Substitutions in an antibody Fv modelled against a Nocardia ignorata DUF1540 protein

The starting design is an antibody Fv whose heavy chain (HC) and light chain (LC) sit across loops of the target, a DUF1540 domain-containing protein from Nocardia ignorata. All structures and changes in binding described here are computed, and none is measured in the laboratory.

Target sequence: MAGLVFKCTVSDCSYNHDGCHAYAINVADNNGSADCGTFIPLSIKGGLDTVTSMVGACQRADCLHNRHLECAASDTHVGPGEGEHTARCLTYSAR

Starting design: VH: QVQLVQSGAEVKKPGSSVKVSCKASGGSFGRNALSWVRQAPGQGLEWMGGIFPGRGSTNYAQKFQGRVTITADESTSTAYMELSSLRSEDTAVYYCARLGPGRHHVLDIWGQGTMVTVSS VL: DIQMTQSPSTLSASVGDRVTITCRASRDVEEYLAWYQQKPGKAPKLLIYLANKLYSGVPSRFSGSGSGTEFTLTISSLQPDDFATYYCQQRYPDSPFTFGGGTKVEIK

This is the structural model for those sequences.
Amino acid sequence: MAGLVFKCTVSDCSYNHDGCHAYAINVADNNGSADCGTFIPLSIKGGLDTVTSMVGACQRADCLHNRHLECAASDTHVGPGEGEHTARCLTYSAR
Amino acid sequence: QVQLVQSGAEVKKPGSSVKVSCKASGGSFGRNALSWVRQAPGQGLEWMGGIFPGRGSTNYAQKFQGRVTITADESTSTAYMELSSLRSEDTAVYYCARLGPGRHHVLDIWGQGTMVTVSS
Amino acid sequence: DIQMTQSPSTLSASVGDRVTITCRASRDVEEYLAWYQQKPGKAPKLLIYLANKLYSGVPSRFSGSGSGTEFTLTISSLQPDDFATYYCQQRYPDSPFTFGGGTKVEIK
Repeated sequence: MAGLVFKCTVSDCSYNHDGCHAYAINVADNNGSADCGTFIPLSIKGGLDTVTSMVGACQRADCLHNRHLECAASDTHVGPGEGEHTARCLTYSAR
Repeated sequence: QVQLVQSGAEVKKPGSSVKVSCKASGGSFGRNALSWVRQAPGQGLEWMGGIFPGRGSTNYAQKFQGRVTITADESTSTAYMELSSLRSEDTAVYYCARLGPGRHHVLDIWGQGTMVTVSS
Repeated sequence: DIQMTQSPSTLSASVGDRVTITCRASRDVEEYLAWYQQKPGKAPKLLIYLANKLYSGVPSRFSGSGSGTEFTLTISSLQPDDFATYYCQQRYPDSPFTFGGGTKVEIK
């Protein structure tokens, strides 16, 4: 199984409560950064307790793991981005 | 809320195949990654492989690569594990189990198990 | 594949005893280790995840410790419901699930 959101260290994300509970994440291109476009920095926690979180789309076509705009990495990791209230795919690797 | 109900016990001859079903209820089947784990009588647990039904993506333990096929049917919320070229050492209880949401490193909900006996 | 070795394989204890079970990984698995309880004829039940986190609904007498390659499960005061077989399991990133050989806790 590929593209699992295995770990997220962005503690202020509303989907992150003992791991990512988003239905799927979108990896976006933000001025060269591979950002988690699904990040929500609200004070409430959300998401689904009955789904497996996966990378649903990846705009970083230059990533080694990108196959048909999907993620072929087995386990993906999300961490803090460069700016306040941002998140990025740490599994991103340029070809 | 999520329940996994498996098909009944089977008795098979060596060289044949078995297909065990795992029906999910109470969740989003296409969005629940499932694993298959077996346990020979009096022995420990052995992971066989898994599937993400909504995408159909699979992975298999090296030991079973080439003999196991894991599939899913979203219309019936049912996953299947087929093991071919059966041998007596394949006699075991076969479990399906769900990867924990947010905790993809654990199996938090398990089916009741399906006994498969391989004898001549 | 990462090999998991449990000890002891069998343990005899009385109600009220402190029970400790050990699990060793062949490689560093960080904290990606879980513990399961299994009773005869039943599927395993998750007890502990991420080495030391108690799964929902599990009694507080169960605790886990360790990281890297050495892990323990402790039952602080053994209860009648705790006579079962216990398995450790690792799922280090990009590795297949593997389980220890099990530890059967029997009544003395």

Numbering is sequential along each chain rather than following an antibody scheme. In CDR-H1, HC R31, N32 and A33 follow the target segment from T50 to T52. In CDR-H2, HC F52 lies against target M1, T52 and M54, and HC R55 forms a salt bridge with target E70. CDR-H3 reaches target D18 through HC R103 and target L4 and V5 through HC H104. LC Y32, R91 and P93 gather around target F6, while LC R91 and D94 both meet target D75. This design is the first running best.

1. The substitution S to T at HC position 28 leaves the ranking essentially unchanged. The CDR-H1 serine only grazes target T50 and V51, whereas threonine hydrogen bonds to the backbone of target T50. The added bond brings no evident benefit, and serine stays.

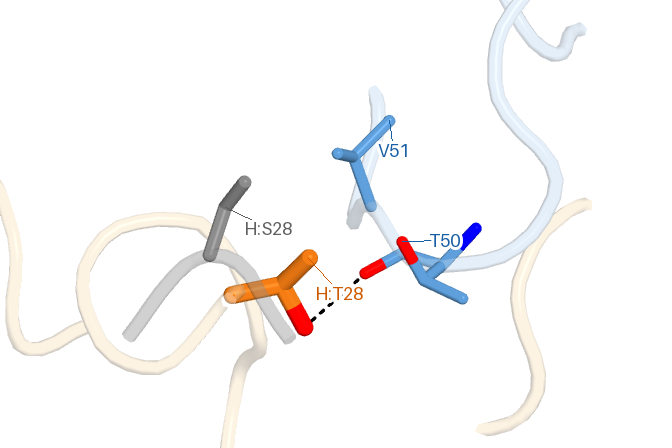
S to T at HC position 28 beside target T50 and V51, with the old side chain gray, the new one orange and target residues blue. Dashes in these pictures mark polar contacts in a single prediction; the text follows the consensus of the predictions, so the two can differ.

2. With S to Y at HC position 28, F to D at HC position 52 and H to L at HC position 105, the design is predicted to bind far worse. It cannot be placed reliably on the target, so its new contacts are unknown. HC F52 had rested against target M1, T52 and M54, and HC H105 against target F6. A carboxylate plausibly suits the methionines poorly, but no substitution can be blamed individually.

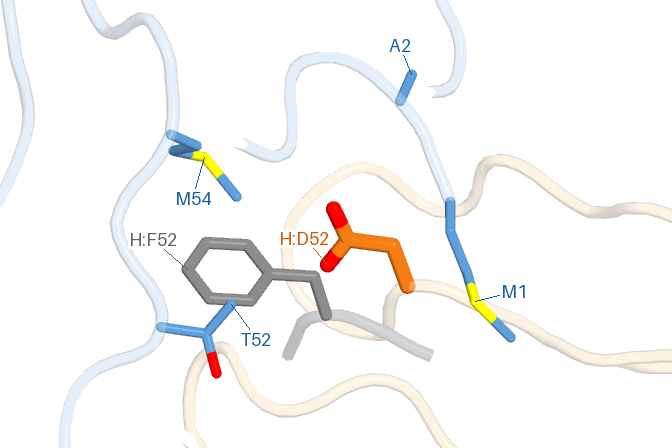
F to D at HC position 52, with target M1, A2, T52 and M54.

3. A design combining S to D at HC position 28, R to I at HC position 55 and H to F at HC position 105 ranks far worse. Its placement is uncertain. Isoleucine cannot reproduce the salt bridge from HC R55 to target E70, although the new charge in CDR-H1 or the altered ring in CDR-H3 may also contribute.

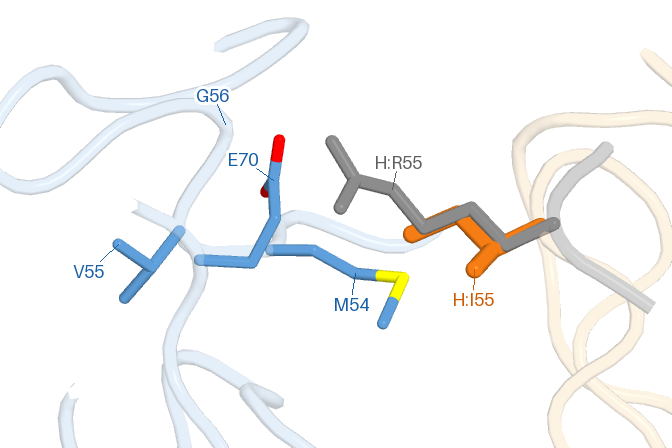
R to I at HC position 55, overlaid on the earlier design's pose, with target M54, V55, G56 and E70.

4. The design with G to F at HC position 54 and G to A at HC position 102 is expected to be a stronger binder. In CDR-H2, phenylalanine reaches target M54 where glycine had no consistent contact. In CDR-H3, alanine settles against target G19 and H21, in a loop that glycine only skimmed. Neighbours adjust: HC R31 gains contact with target M54, while HC R55 loses it and bonds to the backbone of target C71. Filling space with nonpolar side chains probably helps, though the two contributions are not separated. Both substitutions enter the running best.

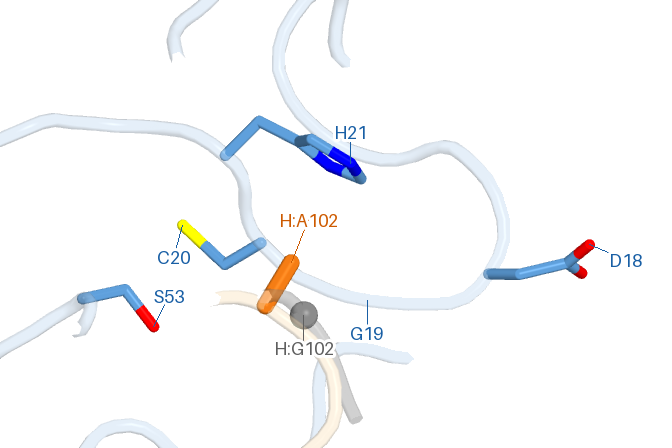
G to A at HC position 102, with target D18 through H21 and S53.

5. Changing L to P at HC position 99 makes predicted binding far worse. Leucine has only marginal contact with target M1 and L4, and the proline design has no dependable pose. Proline restricts the backbone and lacks an amide hydrogen, so it may distort the base of CDR-H3.

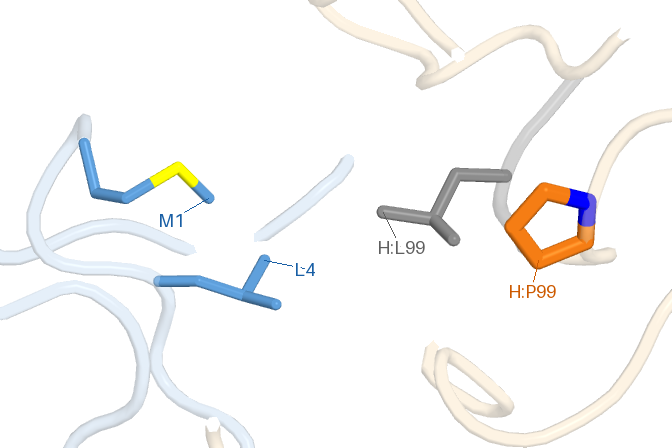
L to P at HC position 99, near target M1 and L4.

6. After K to R at LC position 53, the design ranks about level with the running best. Both side chains extend from CDR-L2 to touch target D18 and form a salt bridge with it. Either positive group appears adequate, and lysine is retained.

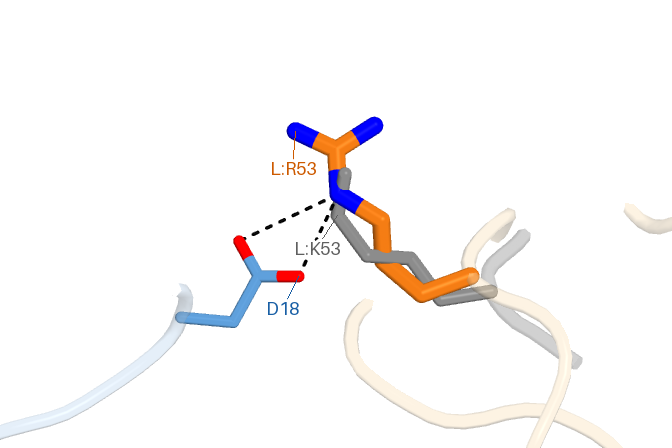
K to R at LC position 53, beside target D18.

7. The substitution S to V at HC position 57 is expected to give a much weaker binder. This CDR-H2 serine touches target M1 and hydrogen bonds to the backbone of target A2. No reliable placement emerges with valine, whose branched bulk or lack of a hydroxyl may be responsible.

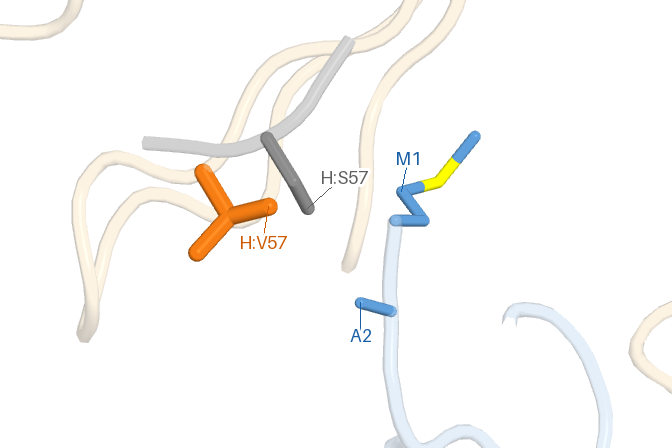
S to V at HC position 57, with target M1 and A2.

8. Together, R to N at HC position 55, P to I at LC position 93 and D to N at LC position 94 give a design predicted to bind better. HC N55 touches target M54 but gives up the salt bridge to target E70 and the bonds to the backbone of target V55 and C71. In CDR-L3, LC I93 keeps contact with target F6 and exchanges target H77 for D75. LC N94 preserves the hydrogen bonds to target S74 and D75 while removing a negative charge next to that aspartate. Relief of repulsion is a plausible explanation, but it is not isolated. All three substitutions are carried forward.

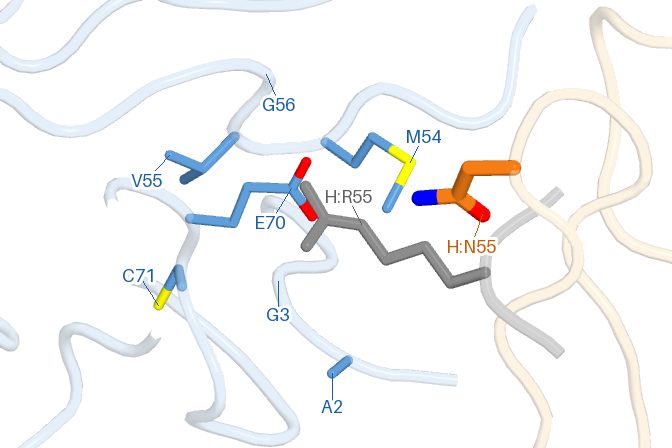
R to N at HC position 55, among target residues including M54, V55, E70 and C71.

9. With R to L at HC position 98, the design ranks far worse. Arginine only brushes target T50, and leucine makes no lasting contact. Elsewhere, HC A33 loses its contact with target M1 and its backbone hydrogen bond to target T52. The arginine, at the base of CDR-H3, may therefore support the surrounding loops.

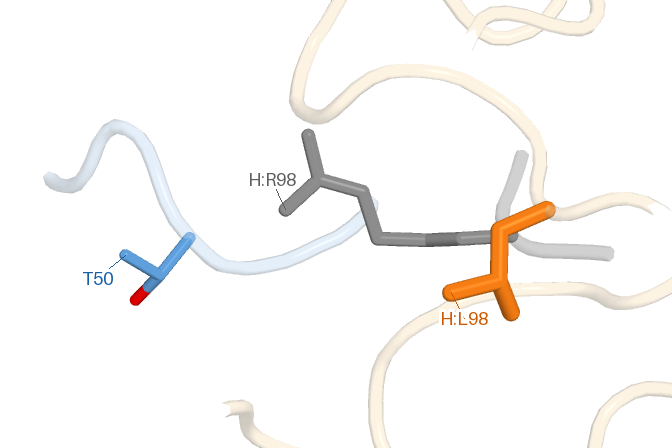
R to L at HC position 98, near target T50.

10. Changing N to R at HC position 55 yields a design that ranks better. The restored arginine keeps asparagine's contact with target M54, adds target A2, and recovers the bond to the target V55 backbone and the salt bridge to target E70. Its length and charge appear to suit this site. The design becomes the running best. Because it differs from design 4 only at LC positions 93 and 94, that pair probably accounts for the gain in design 8.

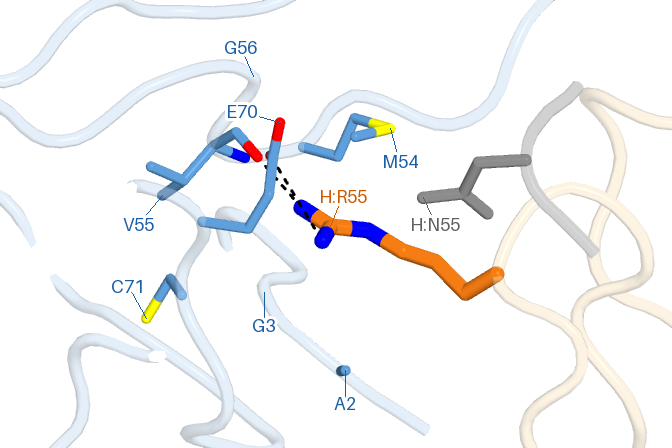
N to R at HC position 55, among target residues including A2, M54, V55 and E70.

11. The design carrying R to K at HC position 31 is predicted to bind much worse. Lysine still lies against target Y23 and V51 and keeps the main-chain pairing with target T52. It loses arginine's side-chain hydrogen bonds to target Y23 and T52 and the contact with target M54. Positive charge alone seems no replacement for the flat guanidinium group, which can donate hydrogen bonds in several directions.

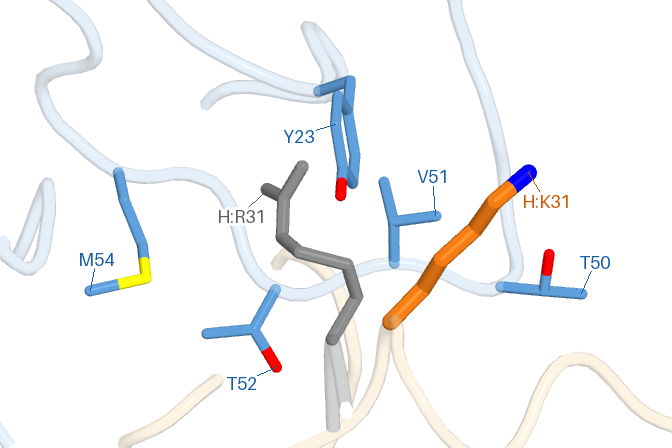
R to K at HC position 31, with target Y23, T50, V51, T52 and M54.

12. A much weaker binder is expected from N to F at HC position 59. Asparagine has no persistent target contact in the running best. Phenylalanine reaches target A2, but HC P101 loses a backbone hydrogen bond to target S53. The ring may shift the fit enough to outweigh its new contact.

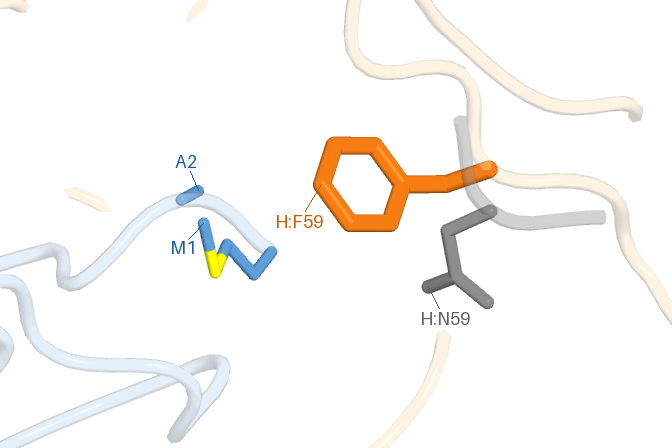
N to F at HC position 59, beside target M1 and A2.

13. Combining N to Q at HC position 32, N to Q at HC position 59 and Y to V at LC position 92 makes the design rank far worse. Its position on the target is unresolved. Of the original residues, only HC N32 has a firm contact, a hydrogen bond to the target T50 backbone. The longer glutamine might misplace that amide, but the three effects cannot be separated.

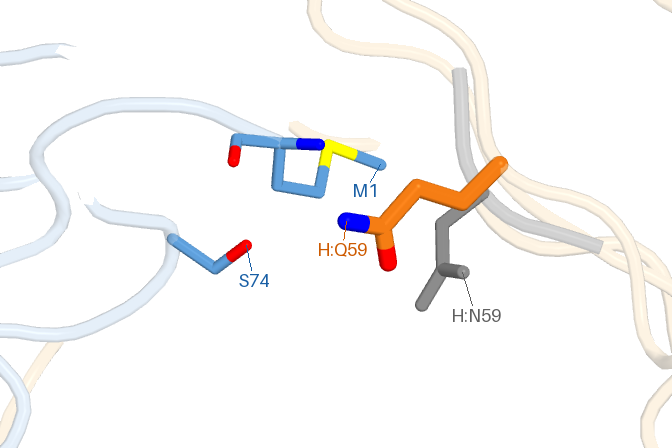
N to Q at HC position 59, overlaid on the earlier design's pose, with target M1 and S74.

14. With L to K at LC position 50, predicted binding is far worse. The CDR-L2 leucine rests against target D18, and lysine forms a salt bridge there instead. Meanwhile, HC R103 loses its bond to the target H17 backbone, and HC R31 loses contacts with target T52 and M54. LC K53 already pairs with target D18, so another positive charge may crowd the site.

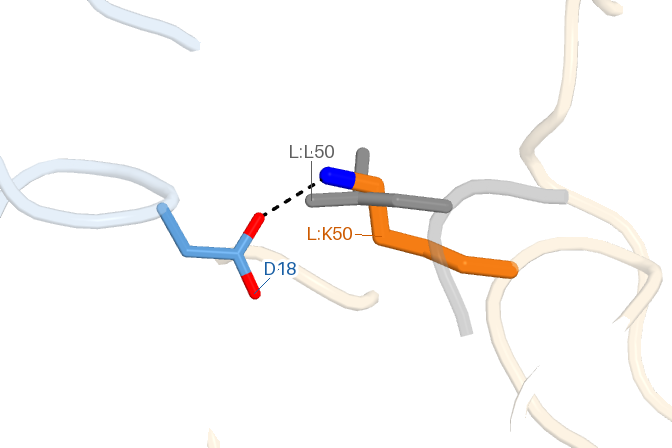
L to K at LC position 50, beside target D18.

15. The pair A to G at HC position 102 and Y to M at LC position 92 ranks worse. Glycine trades alanine's close fit against target H21 for glancing contacts, and HC P101 loses its hydrogen bonds to target S53. LC M92, like tyrosine, scarcely reaches target F6. This is consistent with the alanine methyl helping to seat CDR-H3, although the LC substitution may share the cost.

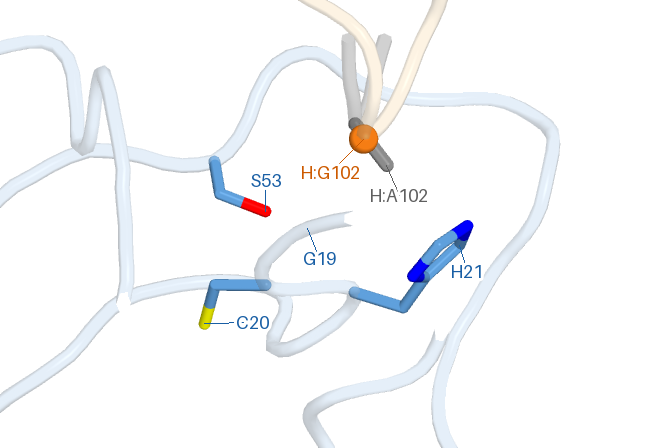
A to G at HC position 102, with target G19, C20, H21 and S53.

16. A design with A to V at HC position 33, A to G at HC position 102 and Y to Q at LC position 55 is expected to be a far weaker binder. Valine touches target L4 and T52 but lacks alanine's backbone hydrogen bond to the latter. Glycine is again accompanied by looser contact with target H21 and loss of the bonds from HC P101 to target S53. Neither residue at LC position 55 engages the target steadily. The larger drop than in design 15 suggests a further cost from valine, glutamine or both.

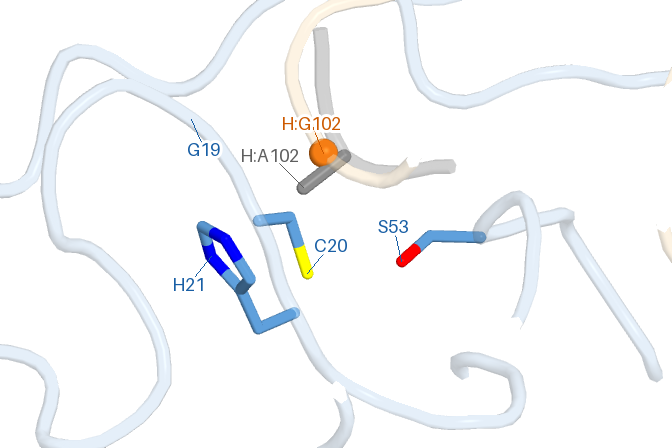
A to G at HC position 102 in design 16, near target G19, C20, H21 and S53.

17. The substitution N to G at LC position 94 ranks far worse. Both residues make the same backbone hydrogen bond to target D75, so the contacts do not explain the result. Greater flexibility in CDR-L3 is one possibility.

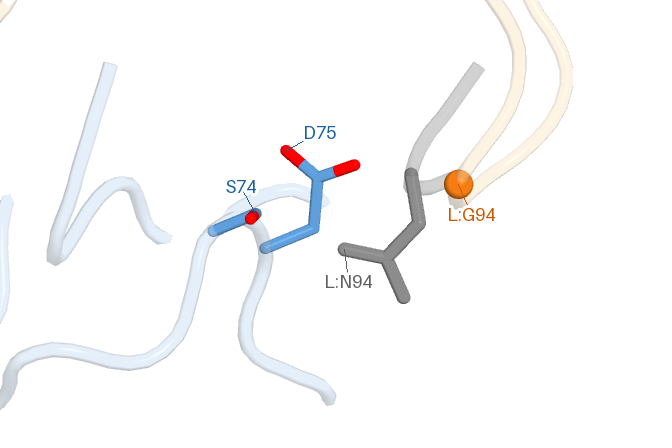
N to G at LC position 94, with target S74 and D75.

18. With N to L at HC position 59 and Y to W at LC position 92, the design is predicted to bind worse. Leucine gains contact with target M1, while tryptophan, like tyrosine, stays at the fringe of target F6 and D75. HC R31 shifts toward target L48 and D49 and loses some of its contacts with target Y23 and T52. That rearrangement may be the cost, though either substitution could cause it.

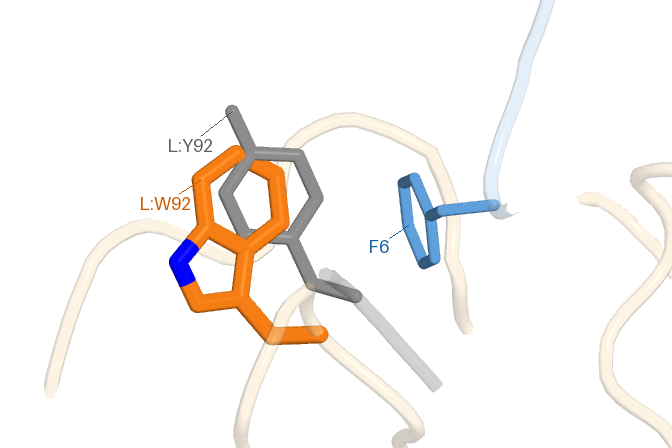
Y to W at LC position 92, near target F6.

The best design overall is design 10, which ranks far better than the start and has a confidently predicted interface. It carries G to F at HC position 54, G to A at HC position 102, P to I at LC position 93 and D to N at LC position 94.

Final design: VH: QVQLVQSGAEVKKPGSSVKVSCKASGGSFGRNALSWVRQAPGQGLEWMGGIFPFRGSTNYAQKFQGRVTITADESTSTAYMELSSLRSEDTAVYYCARLGPARHHVLDIWGQGTMVTVSS VL: DIQMTQSPSTLSASVGDRVTITCRASRDVEEYLAWYQQKPGKAPKLLIYLANKLYSGVPSRFSGSGSGTEFTLTISSLQPDDFATYYCQQRYINSPFTFGGGTKVEIK

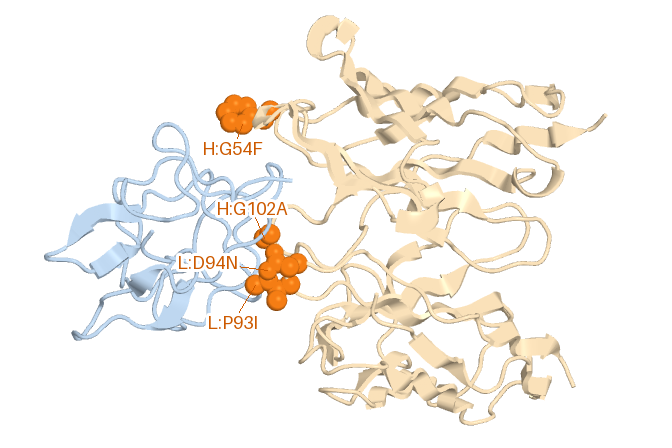
The final complex, with the target pale blue, the binder pale orange and side chains that differ from the start as orange spheres.

The predictions favor a binder that hydrogen bonds along target T50 to S53, here through HC R31, N32, A33, P101 and H104, and covers target M54 with aromatic rings at HC positions 52 and 54. Single substitutions support arginine over lysine at HC position 31, beside target Y23, and over asparagine at HC position 55, opposite target E70. The target loop from D18 to H21 appears to suit a small methyl at HC position 102, leucine at LC position 50 and either lysine or arginine at LC position 53. Around target F6 and D75, the favored arrangement is aromatic LC Y32, positive LC R91, nonpolar LC I93 and neutral LC N94. The support for HC F54, HC A102 and LC I93 comes only from combined substitutions.

The predictions disfavor an extra lysine beside target D18, glycine at LC position 94 and, less certainly, an acid beside target D75 or bulkier residues at HC position 59. They also favor leaving HC S57, R98 and L99 in place despite their modest contact with the target. A new contact is not expected to help when it comes at the expense of the hydrogen bonds made by CDR-H1 and CDR-H3.